The target is an antitoxin Xre/MbcA/ParS-like toxin-binding domain-containing protein from Pseudomonadota.

Target sequence: MYQAHAPKQPSNEPGFILAKATIRAATLLGITGRHLAEVIGSSESTVSRVASGERPLPPESKPGQMAALVVRIYRSLDALVGNDGDQRMRWISSYNDALHAVPKEAMLTPEGLVRVVTYLDGARALA

Starting minibinder sequence: DKEIDRLFEKAIEAAFKKMPGLSAELIREIFAIAREDIEKQFGKLMKKAGISSGKDIIKLLAGMSEEELQEIFDAANVPQEVAESLIEAIKNN

This is the structural model for those sequences.
């Protein structure tokens, strides 16, 4: 029995940098790989390969652009609630009157993802 | 604290050369994500060393070898370019 192995991609490629950051942002926001797959418009198997470091998220691709929005959500939310992981997870999972949605669920559509980003960006600017 | 904030700002400024093809805004966002894991490692070091101030952790890190610093950042499992930028910022402090 033998395995075919591709060489590891250089870590300085922007798609692999974004991939690692996106997976970590998802973890810190409390969203699963399945959830992330829906958010960025990829399969669960693609997200699994992204998480293992086998596949990049090129910043110019559609999934990479959506992934950058997930990264931005984390930063904007962290800036508002500080380094309190429980507050971040409660915010993302709780019904939000201004959004008329649970942010975690709203992110599953492109319109909802942009609404969450825009809401957090506005709140961060006022803070 | 503010000393740690300054360290991260220096590292972010260094990161432009190490992360071509990513915007300045995205680079800052990547550091914000990595910071959670990095500060957990700093907290472990502070507890182990019996220190409680950001000034003291910065001094501790400045006295460490690059190999020792790399081990800390490996444990944080952050992008290598983030680790390299932080090591540069620490050693040029």
């Amino acid at each position: 029995m033998y395995q075919a192995h591709a060489p590891k991609q250089p870590s300085n490629e922007p798609g692999f940098i974004l991939a690692k950051a996106t997976i970590r942002a998802a973890t810190l926001l409390g969203i699963t790989g399945r959830h992330l797959a829906e958010v960025i418009g990829s399969s669960e198997s693609t997200v699994s390969r992204v998480a293992s470091g086998e596949r990049p998220l090129p910043p110019e691709s559609k999934p990479g652009q959506m992934a950058a929005l997930v990264v931005r959500i984390y930063r904007s939310l962290d800036a508002l609630v500080g380094n309190d992981g429980d507050q971040r997870m409660r915010w993302i999972s709780s019904y939000n009157d201004a959004l008329h949605a649970v942010p975690k669920e709203a992110m599953l559509t492109p319109e909802g993802l942009v609404r969450v980003v825009t809401y957090l960006d506005g709140a961060r600017a006022l803070a | 604290d503010k000393e740690i904030d300054r360290l991260f700002e220096k590292a972010i400024e260094a990161a432009f050369k190490k992360m071509p093809g990513l915007s300045a805004e995205l680079i800052r966002e990547i550091f914000a994500i990595a910071r959670e894991d990095i500060e957990k490692q700093f907290g472990k070091l502070m507890k182990k060393a019996g220190i409680s101030s950001g000034k003291d952790i910065i001094k501790l890190l400045a006295g460490m070898s690059e190999e020792e610093l790399q081990e800390i950042f490996d444990a944080a499992n952050v992008p290598q370019e983030v680790a390299e930028s932080l090591i540069e910022a620490i050693k040029n402090n």

All structures and outcomes described here were computed, and none was measured in an experiment.

In step 1, the binder with K18→L + Q80→E was predicted to fall far short of the starting design. Its K18, in helix 1, had only grazed the target's N12, and its Q80, in helix 5, had no steady partner. The variant could not be placed reliably on the target, which these sparse contacts did not explain.

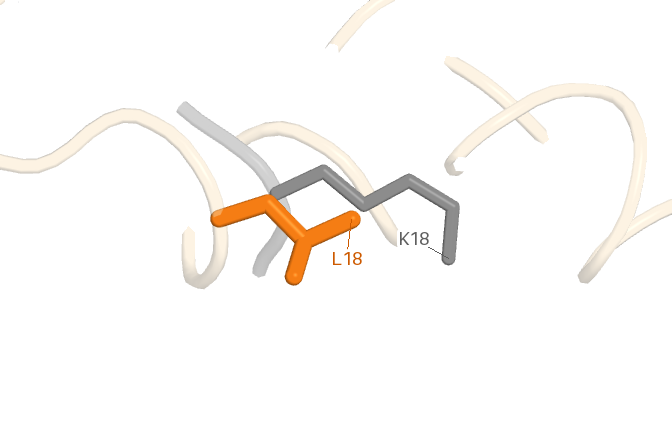
Close-up of K18→L, with the old side chain gray and the new one orange; target residues are blue in close-ups, but none is near enough to appear here. The close-ups each come from a single predicted structure, whose polar contacts are dashed; the discussion ignores those that don't recur across predictions.

With I33→D, the binder of step 2 was expected to bind far less tightly than the starting design. From helix 2, the isoleucine had nestled among the target's A21, R24, A25, V71 and Y74. Aspartate yielded no dependable bound model, probably because burying a charge in this largely nonpolar patch is costly.

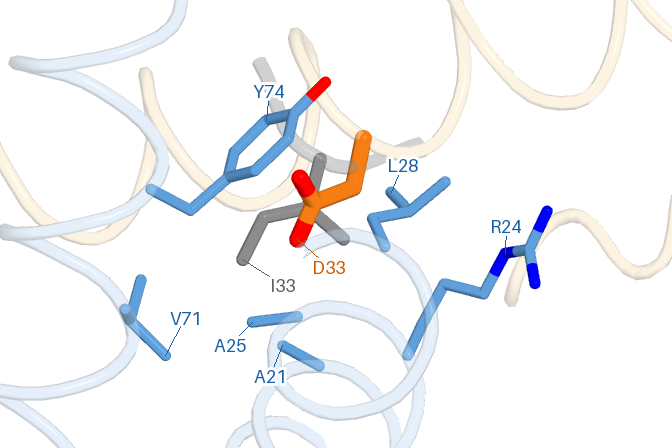
I33→D, overlaid on the earlier pose, with target residues A21, R24, A25, L28, V71 and Y74.

In step 3, V78→E was predicted to be highly detrimental to binding. This binder loop residue had hydrogen-bonded to the target's K20 through its backbone. Although glutamate can pair with lysine, the variant's placement became uncertain, suggesting that valine's shape mattered more here than a complementary charge.

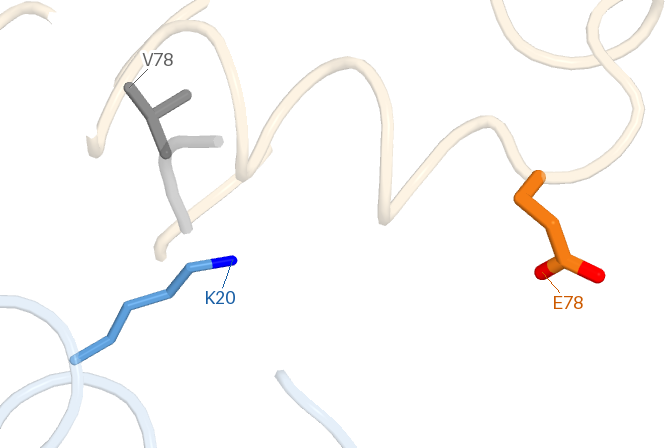
V78→E, overlaid on the earlier pose, with the target's K20.

In step 4, E29→D greatly helped predicted binding and gave the best design so far. In helix 2, glutamate had rested against the target's R72 and R75 but formed a salt bridge only with R72. Aspartate kept the packing and bridged both. Being one methylene shorter, it may have held its charge in a better position between the arginines.

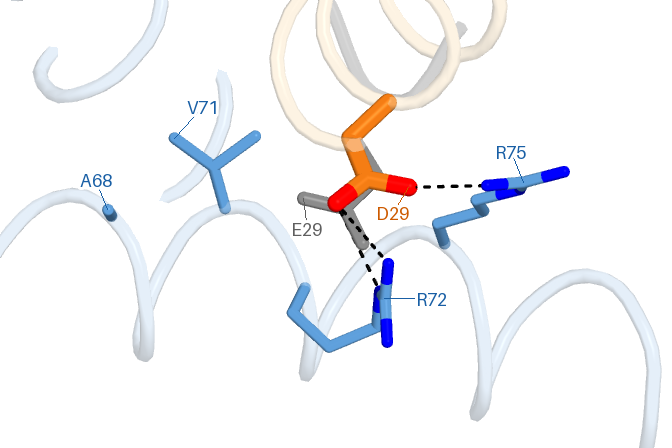
E29→D with target residues A68, V71, R72 and R75.

As a result of M19→Q in step 5, predicted affinity rose, and the mutation joined E29→D in the best design so far. Like methionine, the loop glutamine lay against the target's I17, but it added a hydrogen bond to the backbone of the target's N12. The binder's Q80 also gained contact with the target's S11 and N12, and its E81 a backbone hydrogen bond with that same N12. This polar network plausibly outweighed the loss of a salt bridge from binder E25 to target R75 and some packing by binder I33.

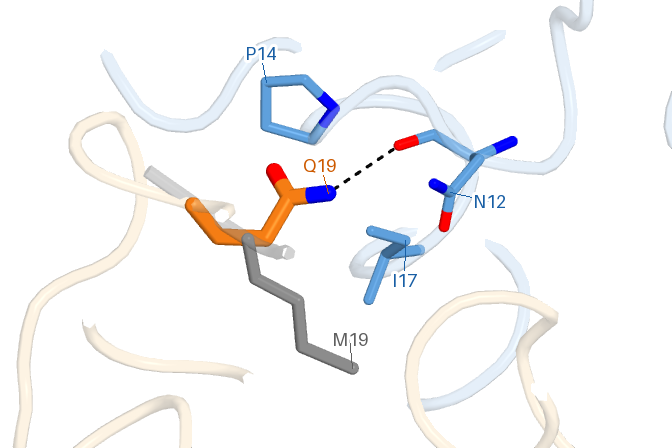
M19→Q with target residues N12, P14 and I17.

In step 6, the E36→Y variant roughly tied with the best design so far on predicted affinity and was not kept. The helix 2 glutamate had sat near the like charge of the target's D78. Tyrosine leaned instead on the target's L28 and N83, but removing the apparent repulsion and adding packing brought no clear benefit.

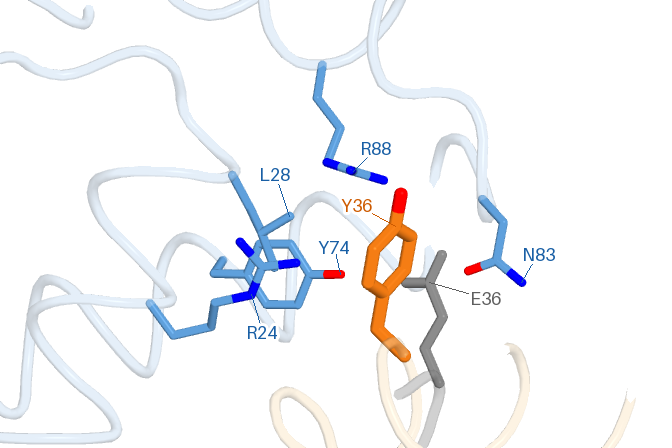
E36→Y with target residues R24, L28, Y74, N83 and R88.

Step 7, I33→M, was predicted to underperform the best design so far by a wide margin. Isoleucine had contacted the target's R24, V71 and Y74; methionine gave up V71 and added A21, A25 and L28. Meanwhile, the binder's I30 and P79 lost the target's I17, and its N77 lost a hydrogen bond to the target's K20. The longer side chain may have made room for itself at the expense of the wider interface.

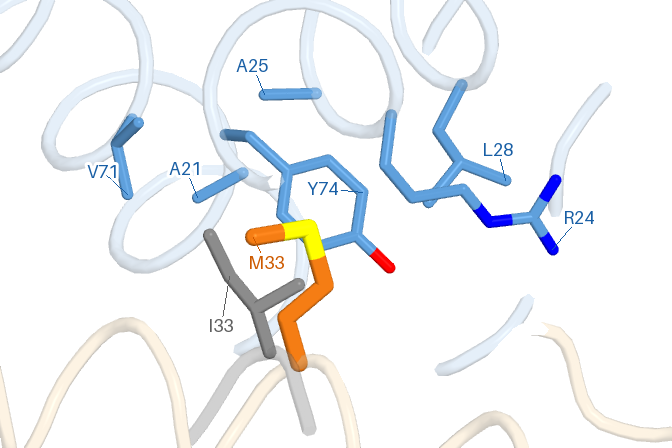
I33→M with target residues A21, R24, A25, L28, V71 and Y74.

The binder with Q19→N + Q80→V, in step 8, was expected to bind much more weakly than the best design so far. The shorter asparagine lost the hydrogen bond to the target's N12 backbone and only brushed its I17. Valine gave up the packing against the target's S11 and N12, and the binder's E81 and E84 also lost their bonds to N12. Losing this network was a likely cause, though the two mutations' effects could not be separated.

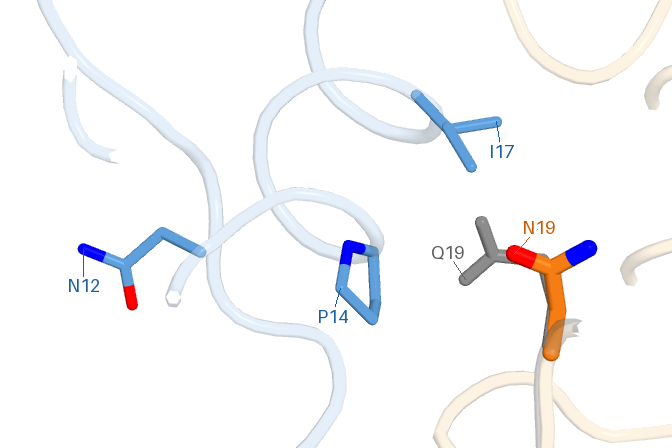
Q19→N with target residues N12, P14 and I17.

In step 9, D29→P was predicted to harm binding severely. Aspartate had lain against the target's R72 and R75, with a salt bridge to R72 in that model, whereas proline gave no convincing complex. Proline lacks both the charge and a backbone amide hydrogen, so it probably disturbed helix 2 as well as the arginine pairing.

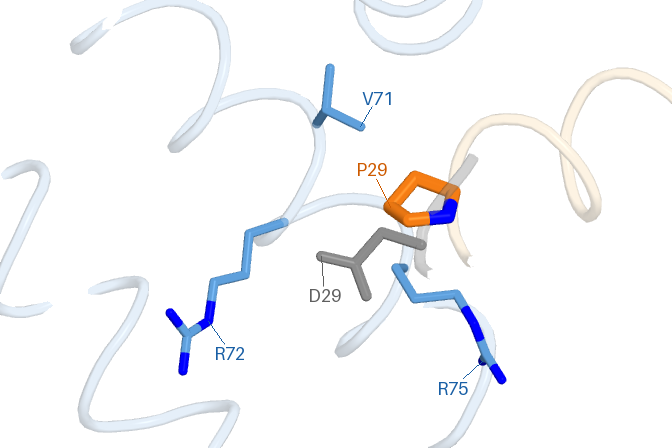
D29→P with target residues V71, R72 and R75.

In step 10, N77→L + Q80→E strongly hindered modelled binding. In the binder's loop, leucine could not replace asparagine's hydrogen bond to the target's K20. Glutamate at 80 hydrogen-bonded to the target's S11 but left its N12, which also lost a bond from the binder's E81. Either mutation could have been responsible.

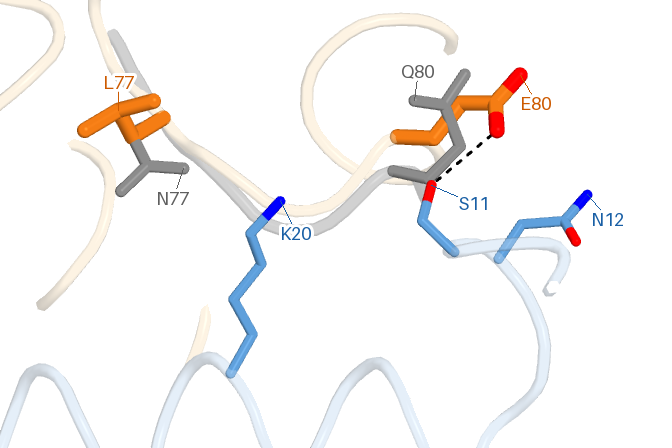
N77→L + Q80→E with target residues S11, N12 and K20.

With V78→Y in step 11, much predicted affinity was lost. Both side chains only skimmed the target's K20, but the binder's Q80 and E81 lost contacts around the target's S11 and N12. The bulky ring may have shifted the loop and the helix that follows it.

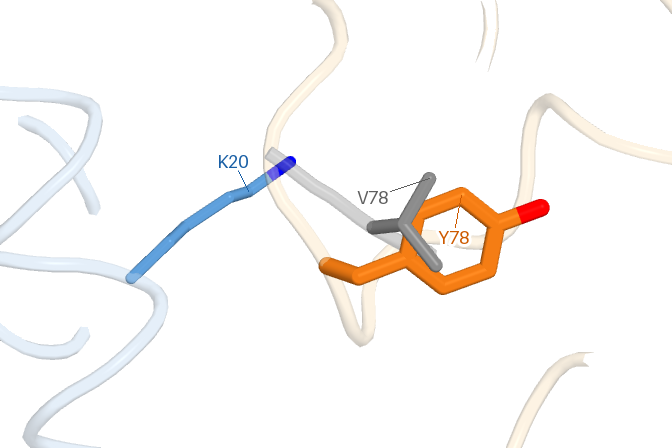
V78→Y with the target's K20.

Against the best design so far, the I30→F + E81→N variant of step 12 lost heavily on predicted affinity. The binder's I30, in helix 2, had fitted against the target's I17 and A21, while its E81, in helix 5, had engaged the target's N12 and I17. No reliable bound arrangement emerged. Crowding by phenylalanine was one possible cause, but neither mutation was tested alone.

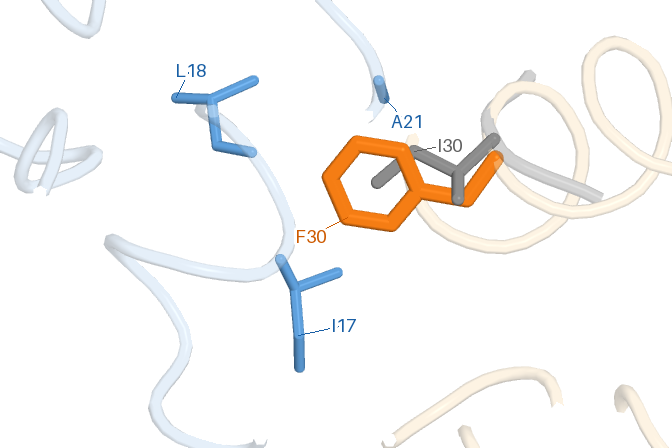
I30→F, overlaid on the earlier pose, with target residues I17, L18 and A21.

Step 13, V78→L, was computed to rank far below the best design so far. Valine's marginal contact with the target's K20 disappeared, the binder's I30 came away from the target's I17, and its Q80 and E81 lost contacts with the target's N12. Hydrophobicity alone seemed insufficient, and the loop may need valine's compact, β-branched shape.

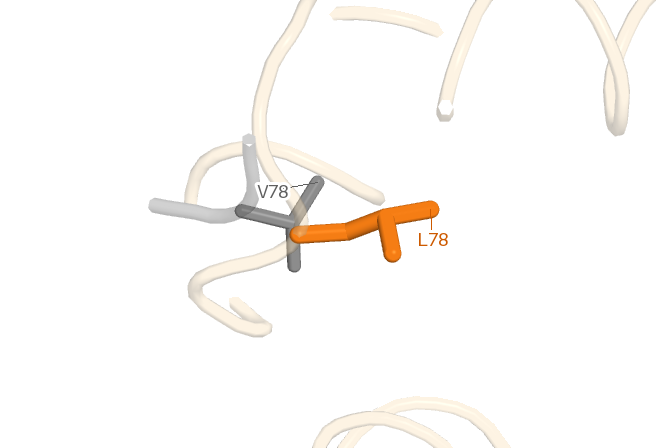
V78→L, with no target residue near enough to be drawn.

In step 14, the binder with I33→V + E81→I was expected to bind more tightly, and it became the best design so far. Valine kept the target's R24 and Y74 and exchanged V71 for A25. Isoleucine at 81 gave up the hydrogen bonds to the target's N12 but stayed against its I17, a natural partner for a nonpolar side chain. The binder's Q19 also reached the target's P14, and its E25 and R28 engaged the target's R75. A closer overall fit may explain the gain, but the credit belonged to the pair.

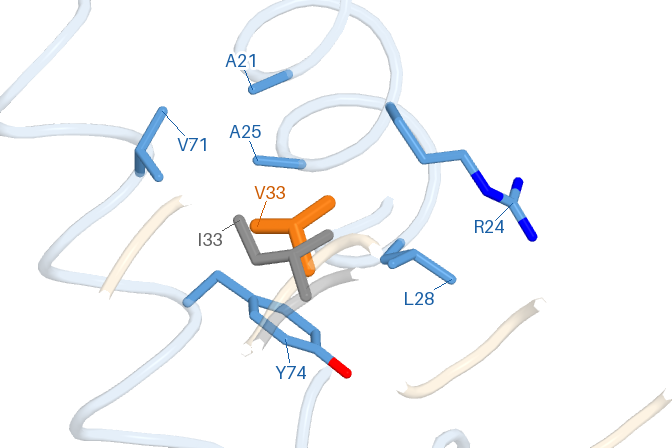
I33→V with target residues A21, R24, A25, L28, V71 and Y74.

In step 15, L26→D was predicted to be about neutral for binding and was not carried forward. The helix 2 leucine had touched the target's L18 and A68, whereas aspartate scarcely reached A68. The contacts did not explain why trading this packing for a charge was tolerated.

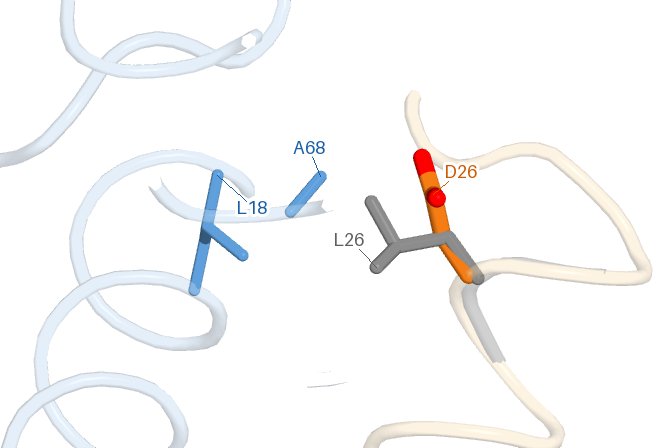
L26→D with target residues L18 and A68.

In step 16, I30→L hindered predicted binding. Both isomers sat against the target's I17 and A21, but the binder's L22 lost contact with the target's P59. Moving the side chain's branch point may have changed how helix 2 settled on the surface.

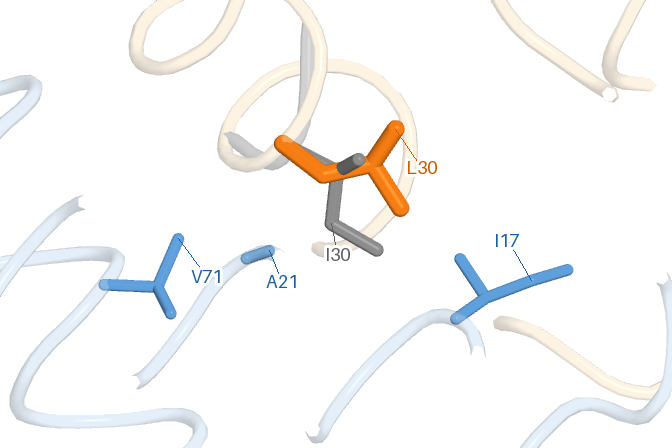
I30→L with target residues I17, A21 and V71.

As a result of D29→S + V33→Y in step 17, predicted affinity dropped sharply. Aspartate had formed salt bridges with the target's R72 and R75, and valine had fitted against its R24, A25 and Y74. The variant had no trustworthy bound position. Lost charge at 29, excess bulk at 33, or both could account for that.

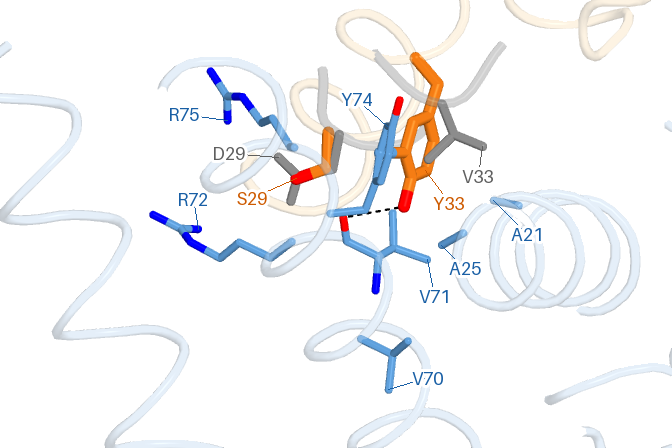
D29→S + V33→Y with target residues including A21, A25, V71, R72, Y74 and R75.

In step 18, the V78→H variant lost by a large margin to the best design so far on predicted affinity. Histidine made a backbone hydrogen bond to the target's K20, which valine had hardly touched, but the binder's N77 lost its own bond to that lysine. The binder's I30 and E36 also parted from the target's I17 and L28, respectively. Again, a larger residue seemed to unsettle the loop.

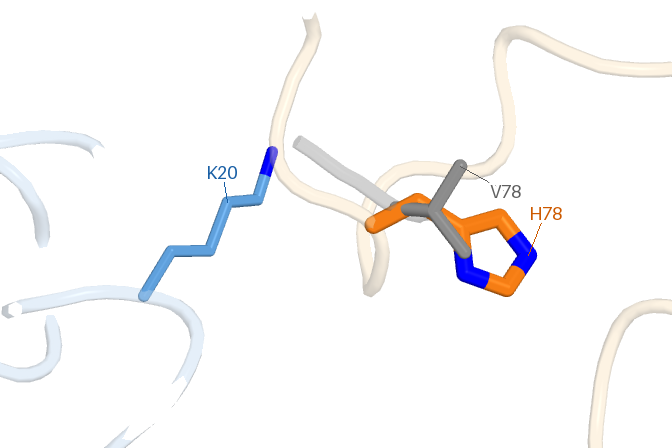
V78→H with the target's K20.

The best design overall came from step 14. It carried M19→Q + E29→D + I33→V + E81→I and was predicted to bind far better than the start, with a confidently modelled interface.

Final sequence: DKEIDRLFEKAIEAAFKKQPGLSAELIRDIFAVAREDIEKQFGKLMKKAGISSGKDIIKLLAGMSEEELQEIFDAANVPQIVAESLIEAIKNN

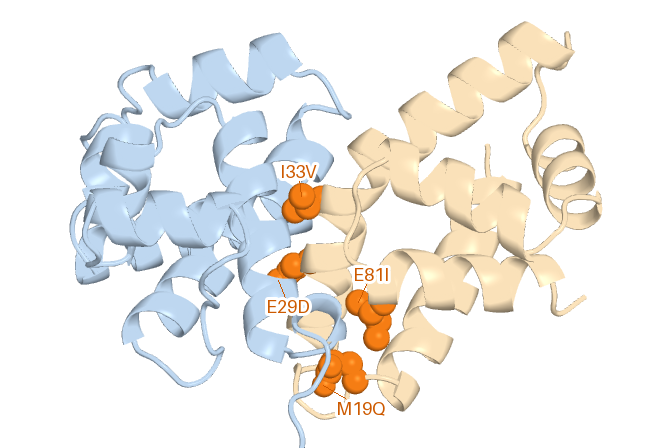
The whole final complex, with the target pale blue, the binder pale orange and the side chains that differ from the start shown as orange spheres.

The predictions favored a binder whose helix 2 combined acidic and compact nonpolar side chains. The clearest preference was for aspartate at 29, facing the target's R72 and R75 alongside the binder's E25. Isoleucine suited position 30, against the target's I17 and A21, and a β-branched residue suited 33, against the target's R24, A25 and Y74. Valine at 33 came out ahead in the company of isoleucine at 81, the only setting in which it was tried. In the binder's loops, the favored set was glutamine at 19 to reach the target's N12 backbone, asparagine at 77 to bond with the target's K20, and valine at 78, although position 77 was changed only as part of a pair.

The predictions disfavored proline at 29, leucine at 30, an acidic or long side chain at 33, and every replacement tried at 78, despite that valine's scant contact with the target. Aromatic residues at 30 and 33 and replacements at 80 also fared poorly, but were seen only alongside other mutations. Positions 26 and 36 each tolerated the one substantial change tried, and so appeared to offer the most freedom.